# Substitutions in an antibody Fv directed at a Sphingomonas acyl-CoA thioesterase

The site on this Sphingomonas acyl-CoA thioesterase mixes charged side chains, exposed loop backbone and small hydrophobic patches. An antibody must cover the nonpolar surface while replacing the water it strips from the polar groups. All structures and effects here are computed by modelling complexes and comparing their interfaces; none is measured.

Target sequence: MLGHINNVAMAALFESGRVRFNKAMDLSGWHGHRWLVAKVEINYLAEGHFPGDVEIATGVGDIGTRSWYLLSTAFQNGEPIATCDTVIVMSGGVNATALPLEFRAGLEAHRIRRG

Starting Fv: VH: QVQLQESGPGLVKPSETLSLTCTVSGGSISSGSYYWGWIRQPPGKGLEWIGSIYRGESTNYNPSLKSRVTISVDTSKNQFSLKMNSMTAADTAVYYCAREIPDLNLKTLGSLPDYFEYWGQGTLVTVSS VL: QSALTQPPSVSGAPGQRVAISCTGSSANIGADSPVHWYQQLPRTAPKLLIYGNDERYSGVPDRFSGSQSGTSASLVITGLQPEDEADYFCQSYDYGLSAAVFGTGTKVTVL

In silico complex, binder last:
Amino acid sequence: MLGHINNVAMAALFESGRVRFNKAMDLSGWHGHRWLVAKVEINYLAEGHFPGDVEIATGVGDIGTRSWYLLSTAFQNGEPIATCDTVIVMSGGVNATALPLEFRAGLEAHRIRRG
Amino acid sequence: QVQLQESGPGLVKPSETLSLTCTVSGGSISSGSYYWGWIRQPPGKGLEWIGSIYRGESTNYNPSLKSRVTISVDTSKNQFSLKMNSMTAADTAVYYCAREIPDLNLKTLGSLPDYFEYWGQGTLVTVSS
Amino acid sequence: QSALTQPPSVSGAPGQRVAISCTGSSANIGADSPVHWYQQLPRTAPKLLIYGNDERYSGVPDRFSGSQSGTSASLVITGLQPEDEADYFCQSYDYGLSAAVFGTGTKVTVL
């Protein structure tokens, strides 16, 4: 069977990358807040294949009052095969809440620019 | 720290076009999660948002002014500019440039103008014959 | 624009508490649009005080606080000081006007 990486597998790889990034960011005393995914956009650039490792790089994109982007790229054999832009919203319960100043500063420190 | 400075003529004749430039120092217009906006304040009155631009890419304009306003970026000079056509006496105001943080529209997921973090010192523009 | 209405003036003696209301509508504050607050000293540009309803910006003393409920917001200054004498503006986004909108402004006088 031809072993290309299908859409569900690619989304799962990107989600794993976000989970690892979020763990790196969990140290700032934000225990009472939840991070909700508002949008996931995947762009397929090339076919990926089994067997073979896929490397996911994730960083922070644009940061708004109550939200921020996570920008991810998937690589196989050093070549980009897909990108994923994810919008995260800070939740204070029922409503989205503004990013505290120190949390925003932490996101700014991990900001990247694709291109 | 990011600083903004407005420049341009202080006097404009009726029906002519206003052209203002904002010079940004201590940060790059092309690298960040920021919009760059123009706000005006008639003497002794309140503030009115004119419009904002994201890294020379997309613009948001106040619908009340959209037909006569253009905002643009010159990344090589780290500047953004305001053009406003068909000036009248009602357009006499202090014009401010500002760095803007957008909000997310939770229904459309598009960017909305939200708050203005850093402001220039302002430049008075008088429209008079 | 009059989408956000503020009292024209409030006053207090040094050390007192003053509150500034910002009354909006279902098209702005009532549509879950955050409220921001600016201080404008005489002949200067506005300066951000509060963003996102209640977050103090860098360098803003904790005697300044913001809140939002329903279609209205409030800025409270406790321990009023002479340097707090200024104009104060609230600001939000109005979905009906498709624009950022500023409040009518409030002059705070320190007696």
């Amino acid at each position: 069977m031809l072993g290309h990486i299908n859409n569900v597998a690619m989304a799962a790889l990107f989600e794993s990358g976000r989970v690892r990034f979020n763990k790196a960011m969990d140290l700032s005393g934000w225990h009472g807040h939840r991070w909700l995914v508002a949008k996931v956009e995947i762009n397929y650039l090339a076919e990926g294949h089994f067997p073979g490792d896929v490397e996911i790089a994730t960083g922070v994109g644009d940061i708004g009052t109550r939200s921020w982007y996570l920008l991810s790229t998937a690589f196989q054999n050093g070549e980009p095969i897909a990108t994923c832009d994810t919008v995260i919203v800070m939740s204070g319960g029922v409503n989205a809440t503004a990013l505290p100043l120190e949390f925003r500063a932490g996101l700014e420190a991990h900001r990247i620019r694709r291109g | 720290q990011v600083q903004l400075q407005e420049s341009g003529p202080g006097l404009v004749k009726p029906s002519e076009t206003l052209s203002l430039t904002c010079t940004v120092s201590g940060g790059s217009i092309s690298s960040g999660s920021y919009y760059w906006g123009w706000i005006r304040q008639p003497p002794g009155k309140g503030l009115e948002w004119i419009g904002s631009i994201y890294r020379g890419e997309s613009t948001n304009y106040n619908p009340s002014l959209k037909s006569r306003v253009t905002i643009s970026v010159d990344t090589s000079k780290n500047q953004f500019s305001l053009k406003m056509n068909s000036m009248t006496a009602a357009d006499t105001a202090v014009y401010y440039c500002a760095r803007e943080i957008p909000d997310l529209n939770l229904k459309t997921l598009g960017s909305l103008p939200d708050y203005f973090e850093y402001w220039g010192q302002g430049t008075l523009v008088t429209v008079s014959s | 624009q009059s989408a956000l209405t503020q009292p024209p003036s409030v006053s207090g003696a040094p050390g007192q508490r003053v509150a500034i209301s910002c009354t909006g509508s279902s098209a702005n504050i009532g549509a879950d649009s955050p409220v921001h607050w600016y201080q404008q000293l005489p002949r200067t540009a506005p300066k951000l005080l509060i963003y996102g309803n209640d977050e103090r910006y860098s360098g803003v003393p904790d005697r300044f606080s913001g809140s939002q409920s329903g279609t209205s917001a409030s800025l409270v200054i406790t321990g009023l000081q002479p340097e707090d004498e200024a104009d104060y503006f609230c600001q939000s986004y109005d979905y009906g006007l498709s624009a950022a909108v500023f409040g009518t402004g409030t002059k705070v006088t320190v007696l």

Numbering is sequential along each chain, and the starting Fv is the first lead.

## 1. Heavy Y34W/I101E/L106I

Heavy Tyr34 hydrogen-bonds to target Glu108, heavy Ile101 packs against target Gly64 and Arg104, and heavy Leu106 grazes target Val89 and Ala96. Predicted binding is much weaker with these substitutions, and no reliable complex emerges. Losing the tyrosine hydroxyl or burying a carboxylate could be responsible, but the effects are not separated.

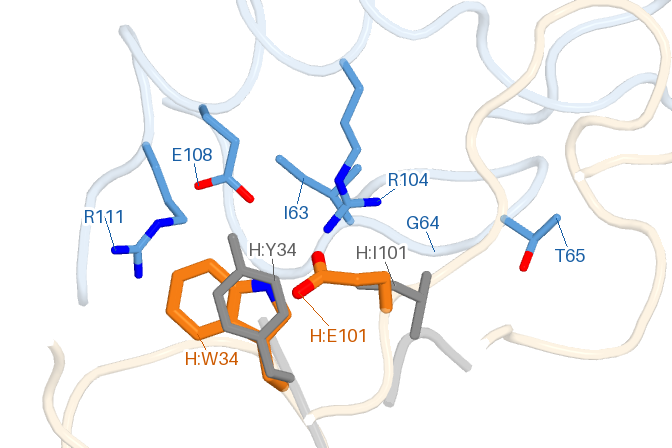
Heavy Y34W/I101E overlaid on the earlier pose near target Gly64, Arg104 and Glu108, with old side chains gray, new ones orange and target residues blue. These views use one predicted model apiece and draw its polar contacts as dashes; the text counts only contacts that most of the models share.

## 2. Heavy S33G/Y34W and light E55D

Heavy Ser33 rests on target Asp62 and Ile63, hydrogen-bonding to the Ile63 backbone. Heavy Tyr34 bonds to target Glu108, and light Glu55 lies against target Pro100. The combination is predicted to diminish binding sharply, leaving the pose uncertain. Removing neighbouring hydroxyls from heavy CDR1 may contribute.

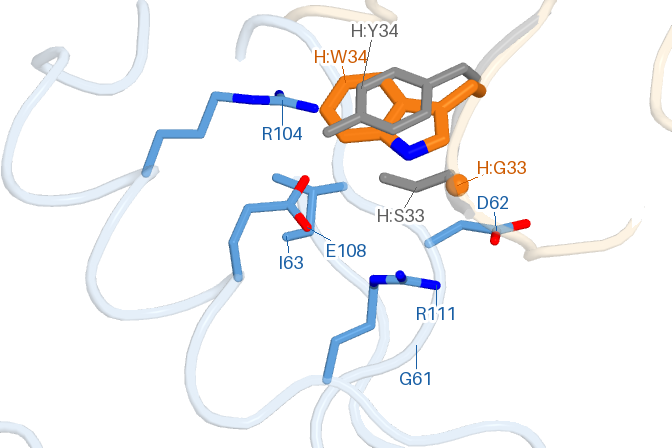
Heavy S33G/Y34W overlaid on the earlier pose near target Asp62, Ile63 and Glu108.

## 3. Heavy S33G

This substitution alone removes the side chain that bonds to target Ile63. Predicted binding is far weaker, with no dependable placement of the Fv. In this background, the serine may help position a loop that glycine leaves too flexible.

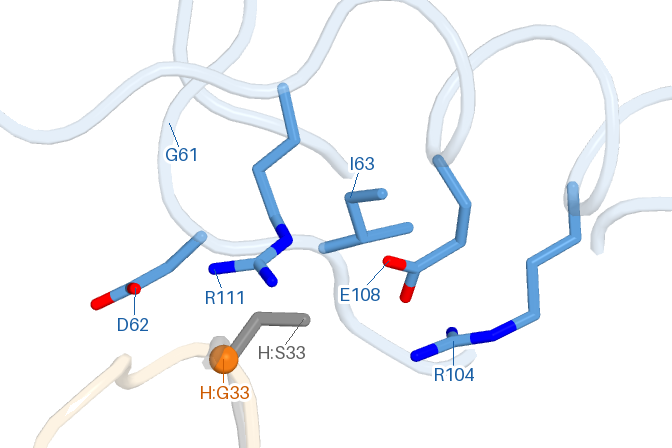
Heavy S33G overlaid on the earlier pose beside target Asp62 and Ile63.

## 4. Heavy S33A

Alanine keeps the beta carbon of heavy Ser33 but drops the hydroxyl facing target Ile63. It is predicted to diminish binding greatly, and the complex is poorly defined. A methyl group apparently cannot stand in for the polar side chain here.

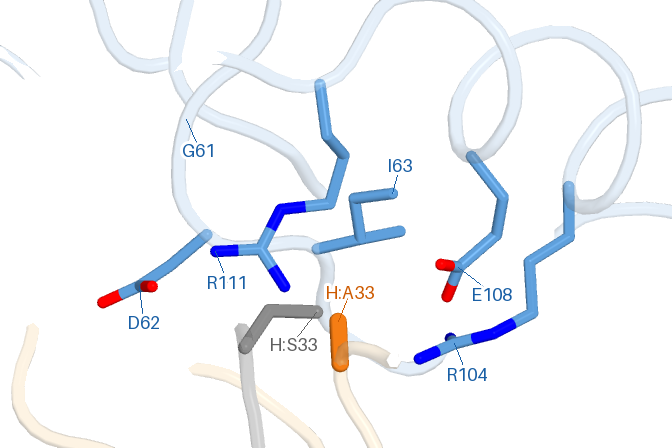
Heavy S33A beside target Asp62 and Ile63.

## 5. Heavy G32L/L104Y and light P34M

Heavy Gly32 skims target Asp62 and Arg111, heavy Leu104 packs against target Ser67 and Val87, and light Pro34 meets target Arg66. Predicted binding is essentially unchanged, so the current lead stays.

Heavy Leu32 only brushes target Asp62. Heavy Tyr104 covers target Ala38 and Val87, with a backbone hydrogen bond to Ser67, while light Met34 spans target Thr65, Arg66 and Ala98. Heavy Asp103 gains bonds to the target backbone from Thr65 to Ser67. However, heavy Ser33 releases target Ile63, and heavy Pro102 loses a bond to target Thr65. Gains and losses may cancel.

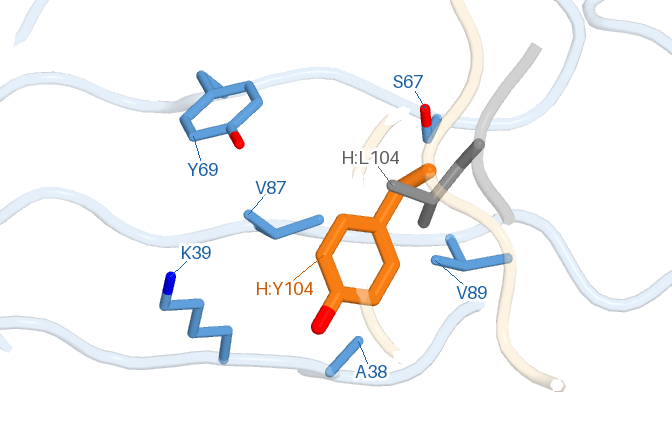
Heavy L104Y among target Ala38, Ser67 and Val87.

## 6. Light D32Q

Light Asp32 holds target Arg66 through a salt bridge and a backbone hydrogen bond. Glutamine is predicted to diminish binding severely, and no trustworthy pose remains. Being both neutral and longer, it may fit poorly beside the arginine.

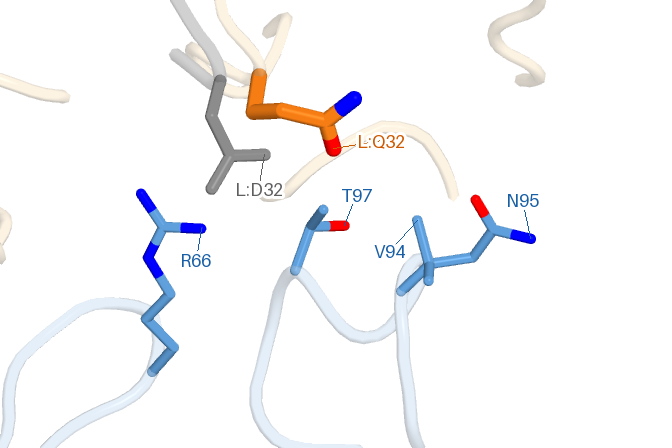
Light D32Q near target Arg66 and Asn95.

## 7. Heavy G32S/L104I and light D32G

The original residues supply, respectively, a glancing touch on target Asp62 and Arg111, packing on Ser67 and Val87, and the salt bridge to Arg66. Predicted binding falls steeply, and the interface cannot be placed. Removing the light Asp32 side chain is a plausible but unisolated cause.

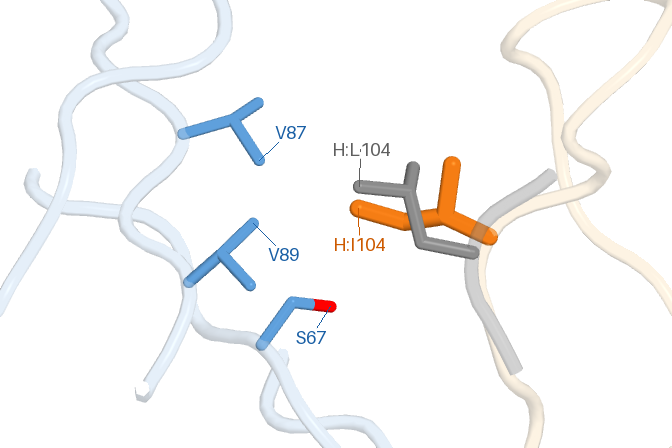
Heavy L104I overlaid on the earlier pose near target Ser67, Val87 and Val89.

## 8. Heavy P102D/D103G and light D32T

Heavy Pro102 packs on target Gly64 and bonds through its backbone to Thr65. Heavy Asp103 leans on target Thr65 and, like light Asp32, pairs with target Arg66. Predicted binding is much weaker, without a settled pose. The variant removes the original carboxylates around Arg66 along with a proline that probably stiffens heavy CDR3.

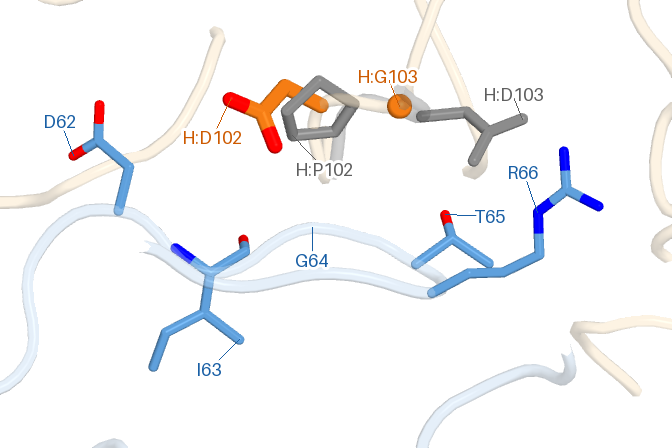
Heavy P102D/D103G overlaid on the earlier pose along target Gly64, Thr65 and Arg66.

## 9. Heavy S33E

Glutamate replaces the small serine lying against target Asp62 and Ile63. The model predicts a large loss of binding and finds no convincing arrangement. Crowding and repulsion from target Asp62 are reasonable explanations.

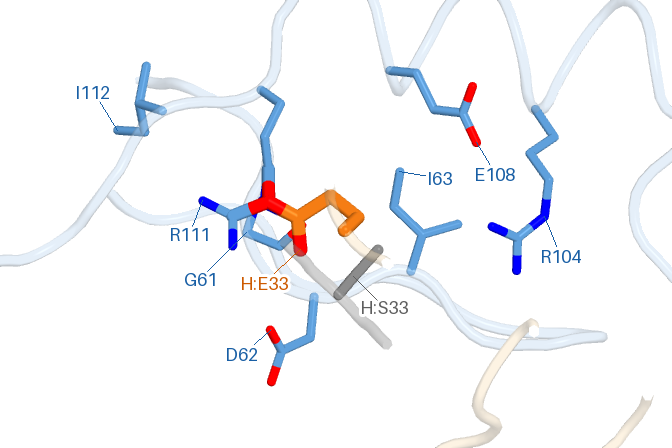
Heavy S33E near target Asp62, Ile63 and Glu108.

## 10. Heavy S33H

Histidine offers a ring capable of hydrogen bonding in place of the hydroxyl that binds target Ile63. Predicted binding is again far weaker, and the contacts are unresolved. The space may be too tight for a ring.

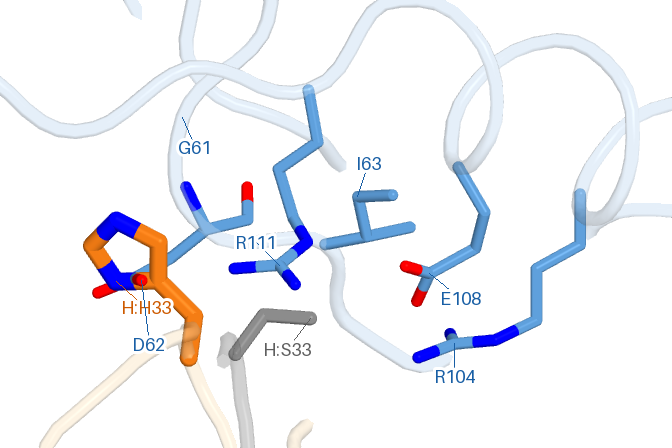
Heavy S33H overlaid on the earlier pose beside target Asp62 and Ile63.

## 11. Heavy I101L/L106V/D114E

Heavy Ile101 sits on target Gly64 and Arg104, heavy Leu106 just reaches target Val89 and Ala96, and heavy Asp114 hydrogen-bonds to target Thr65. Together the substitutions are predicted to diminish binding drastically, with no credible complex. Each preserves chemical class, suggesting that side-chain shape or length matters somewhere in this set.

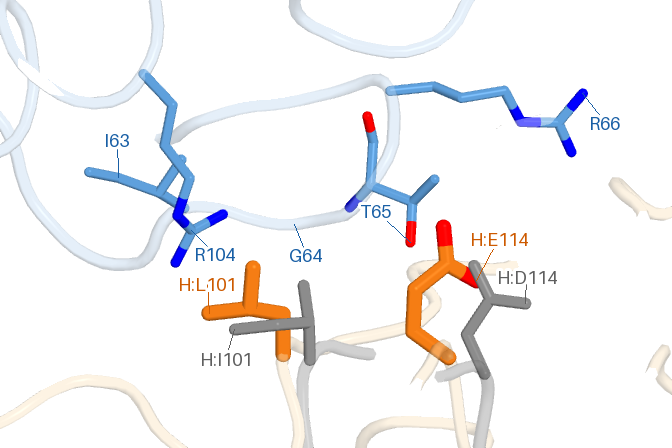
Heavy I101L/D114E overlaid on the earlier pose near target Gly64, Thr65 and Arg104.

## 12. Heavy R55Y

Heavy Arg55 lies close to the like-charged target Arg113. With tyrosine, predicted binding is much weaker and the pose becomes unreliable. The contacts do not explain this, since removing a repulsion would ordinarily help.

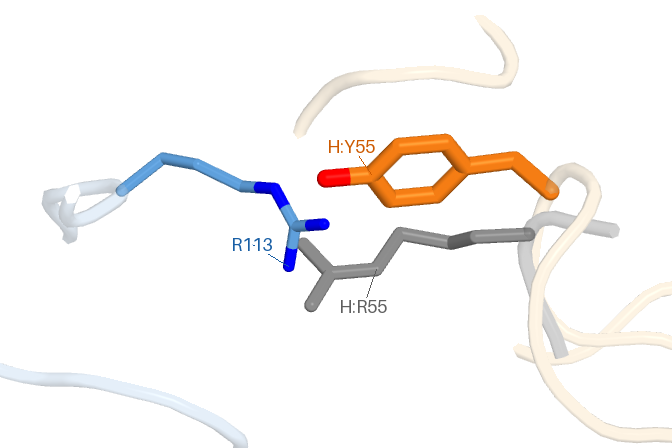
Heavy R55Y near target Arg113.

## 13. Heavy S33G and light P34L/S98N

Heavy Ser33 bonds to target Ile63, light Pro34 packs against target Arg66, and light Ser98 has no persistent target contact. The combination is predicted to boost binding, and it becomes the current lead.

Heavy Gly33 only skims target Asp62, Ile63 and Arg111. Light Leu34 covers target Thr65 as well as Arg66, while light Asn98 makes no steady contact. Because S33G alone weakens predicted binding, one or both light substitutions appear to compensate. Leucine's broader packing is the likelier explanation, though it is never tested alone.

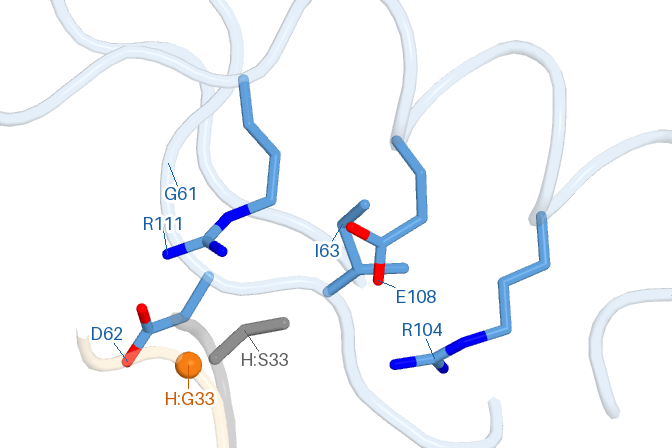
Heavy S33G beside target Asp62, Ile63 and Arg111.

## 14. Heavy D114G

In the current lead, heavy Asp114 hydrogen-bonds to target Thr65. Predicted binding is stronger with glycine, and the substitution is carried forward.

Heavy Gly114 scarcely reaches target Thr65, and light Leu34 stops packing on it, but the backbone of heavy Ile101 now bonds to that threonine. Removing the carboxylate may spare the cost of desolvating a charge and let heavy CDR3 settle against the target loop.

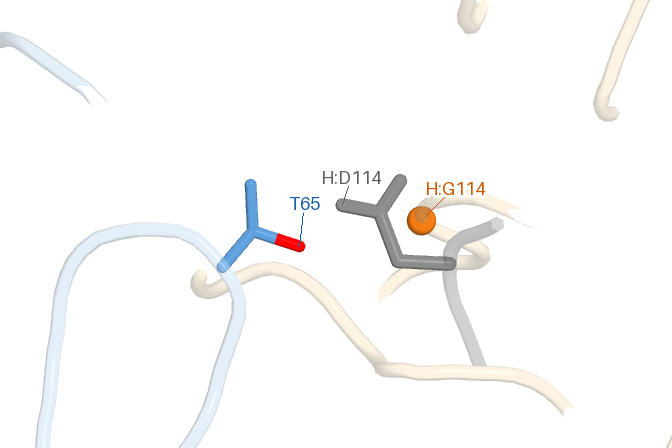
Heavy D114G beside target Thr65.

## 15. Heavy L104I/S111T and light D32N

Heavy Leu104 now packs on target Ser67, heavy Ser111 has no lasting target contact, and light Asp32 pairs with target Arg66. Predicted binding is about level, and the current lead is retained.

Heavy Ile104 still meets target Ser67, and heavy Thr111 remains unengaged. Light Asn32 loses the salt bridge but keeps the backbone bond to target Arg66 and packs on Asn95, while light Leu34 reaches target Ala98. The charge thus seems dispensable in this context, perhaps because asparagine preserves aspartate's shape.

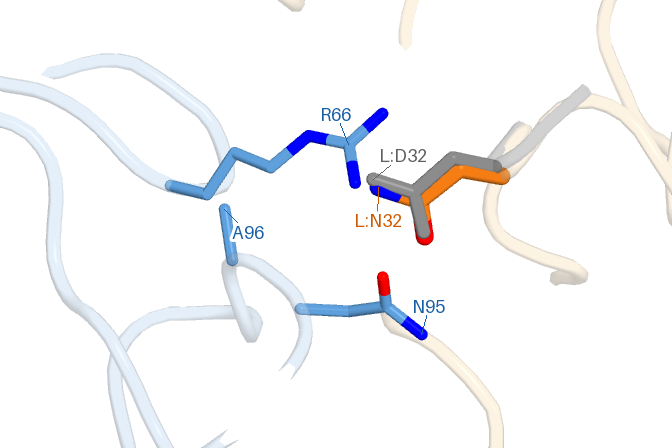
Light D32N near target Arg66, Asn95 and Ala96.

## The resulting design

The best design, from trial 14, carries heavy S33G/D114G and light P34L/S98N. Its predicted binding is much stronger than that of the starting Fv, although the modelled interface is only moderately certain.

Final sequence: VH: QVQLQESGPGLVKPSETLSLTCTVSGGSISSGGYYWGWIRQPPGKGLEWIGSIYRGESTNYNPSLKSRVTISVDTSKNQFSLKMNSMTAADTAVYYCAREIPDLNLKTLGSLPGYFEYWGQGTLVTVSS VL: QSALTQPPSVSGAPGQRVAISCTGSSANIGADSLVHWYQQLPRTAPKLLIYGNDERYSGVPDRFSGSQSGTSASLVITGLQPEDEADYFCQSYDYGLNAAVFGTGTKVTVL

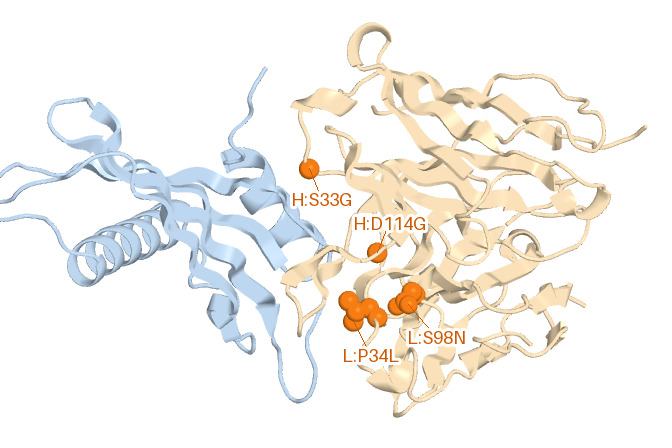
The final complex, with the target pale blue, the Fv pale orange and side chains that differ from the start as orange spheres.

## What the target asks of a binder

The predictions favor an interface centred on target Gly64 to Ser67. The backbones of heavy Ile101 and Pro102 bond to target Thr65, heavy Tyr115 packs against it, and glycine is preferred to aspartate at heavy 114. Target Arg66 is met by heavy Asp103, a nonpolar side chain at light 34, and aspartate or possibly asparagine at light 32.

Around this centre, heavy Tyr34 and Tyr54 hydrogen-bond to target Glu108 and Asp62, and light Tyr51 bonds to the backbone of target Leu99 and Leu101. Heavy Leu104, Leu106 and Leu109 and light Tyr57 add nonpolar packing. These roles rest on modelled contacts rather than isolated substitutions.

Heavy 33 favors serine, or glycine when accompanied by light P34L/S98N; the final glycine bonds through its backbone to target Asp62. The predictions argue against alanine, glutamate or histidine there, glutamine at light 32, and tyrosine at heavy 55. Replacing heavy Tyr34 or Ile101 also warrants caution, since every combination that does so is predicted to bind far more weakly.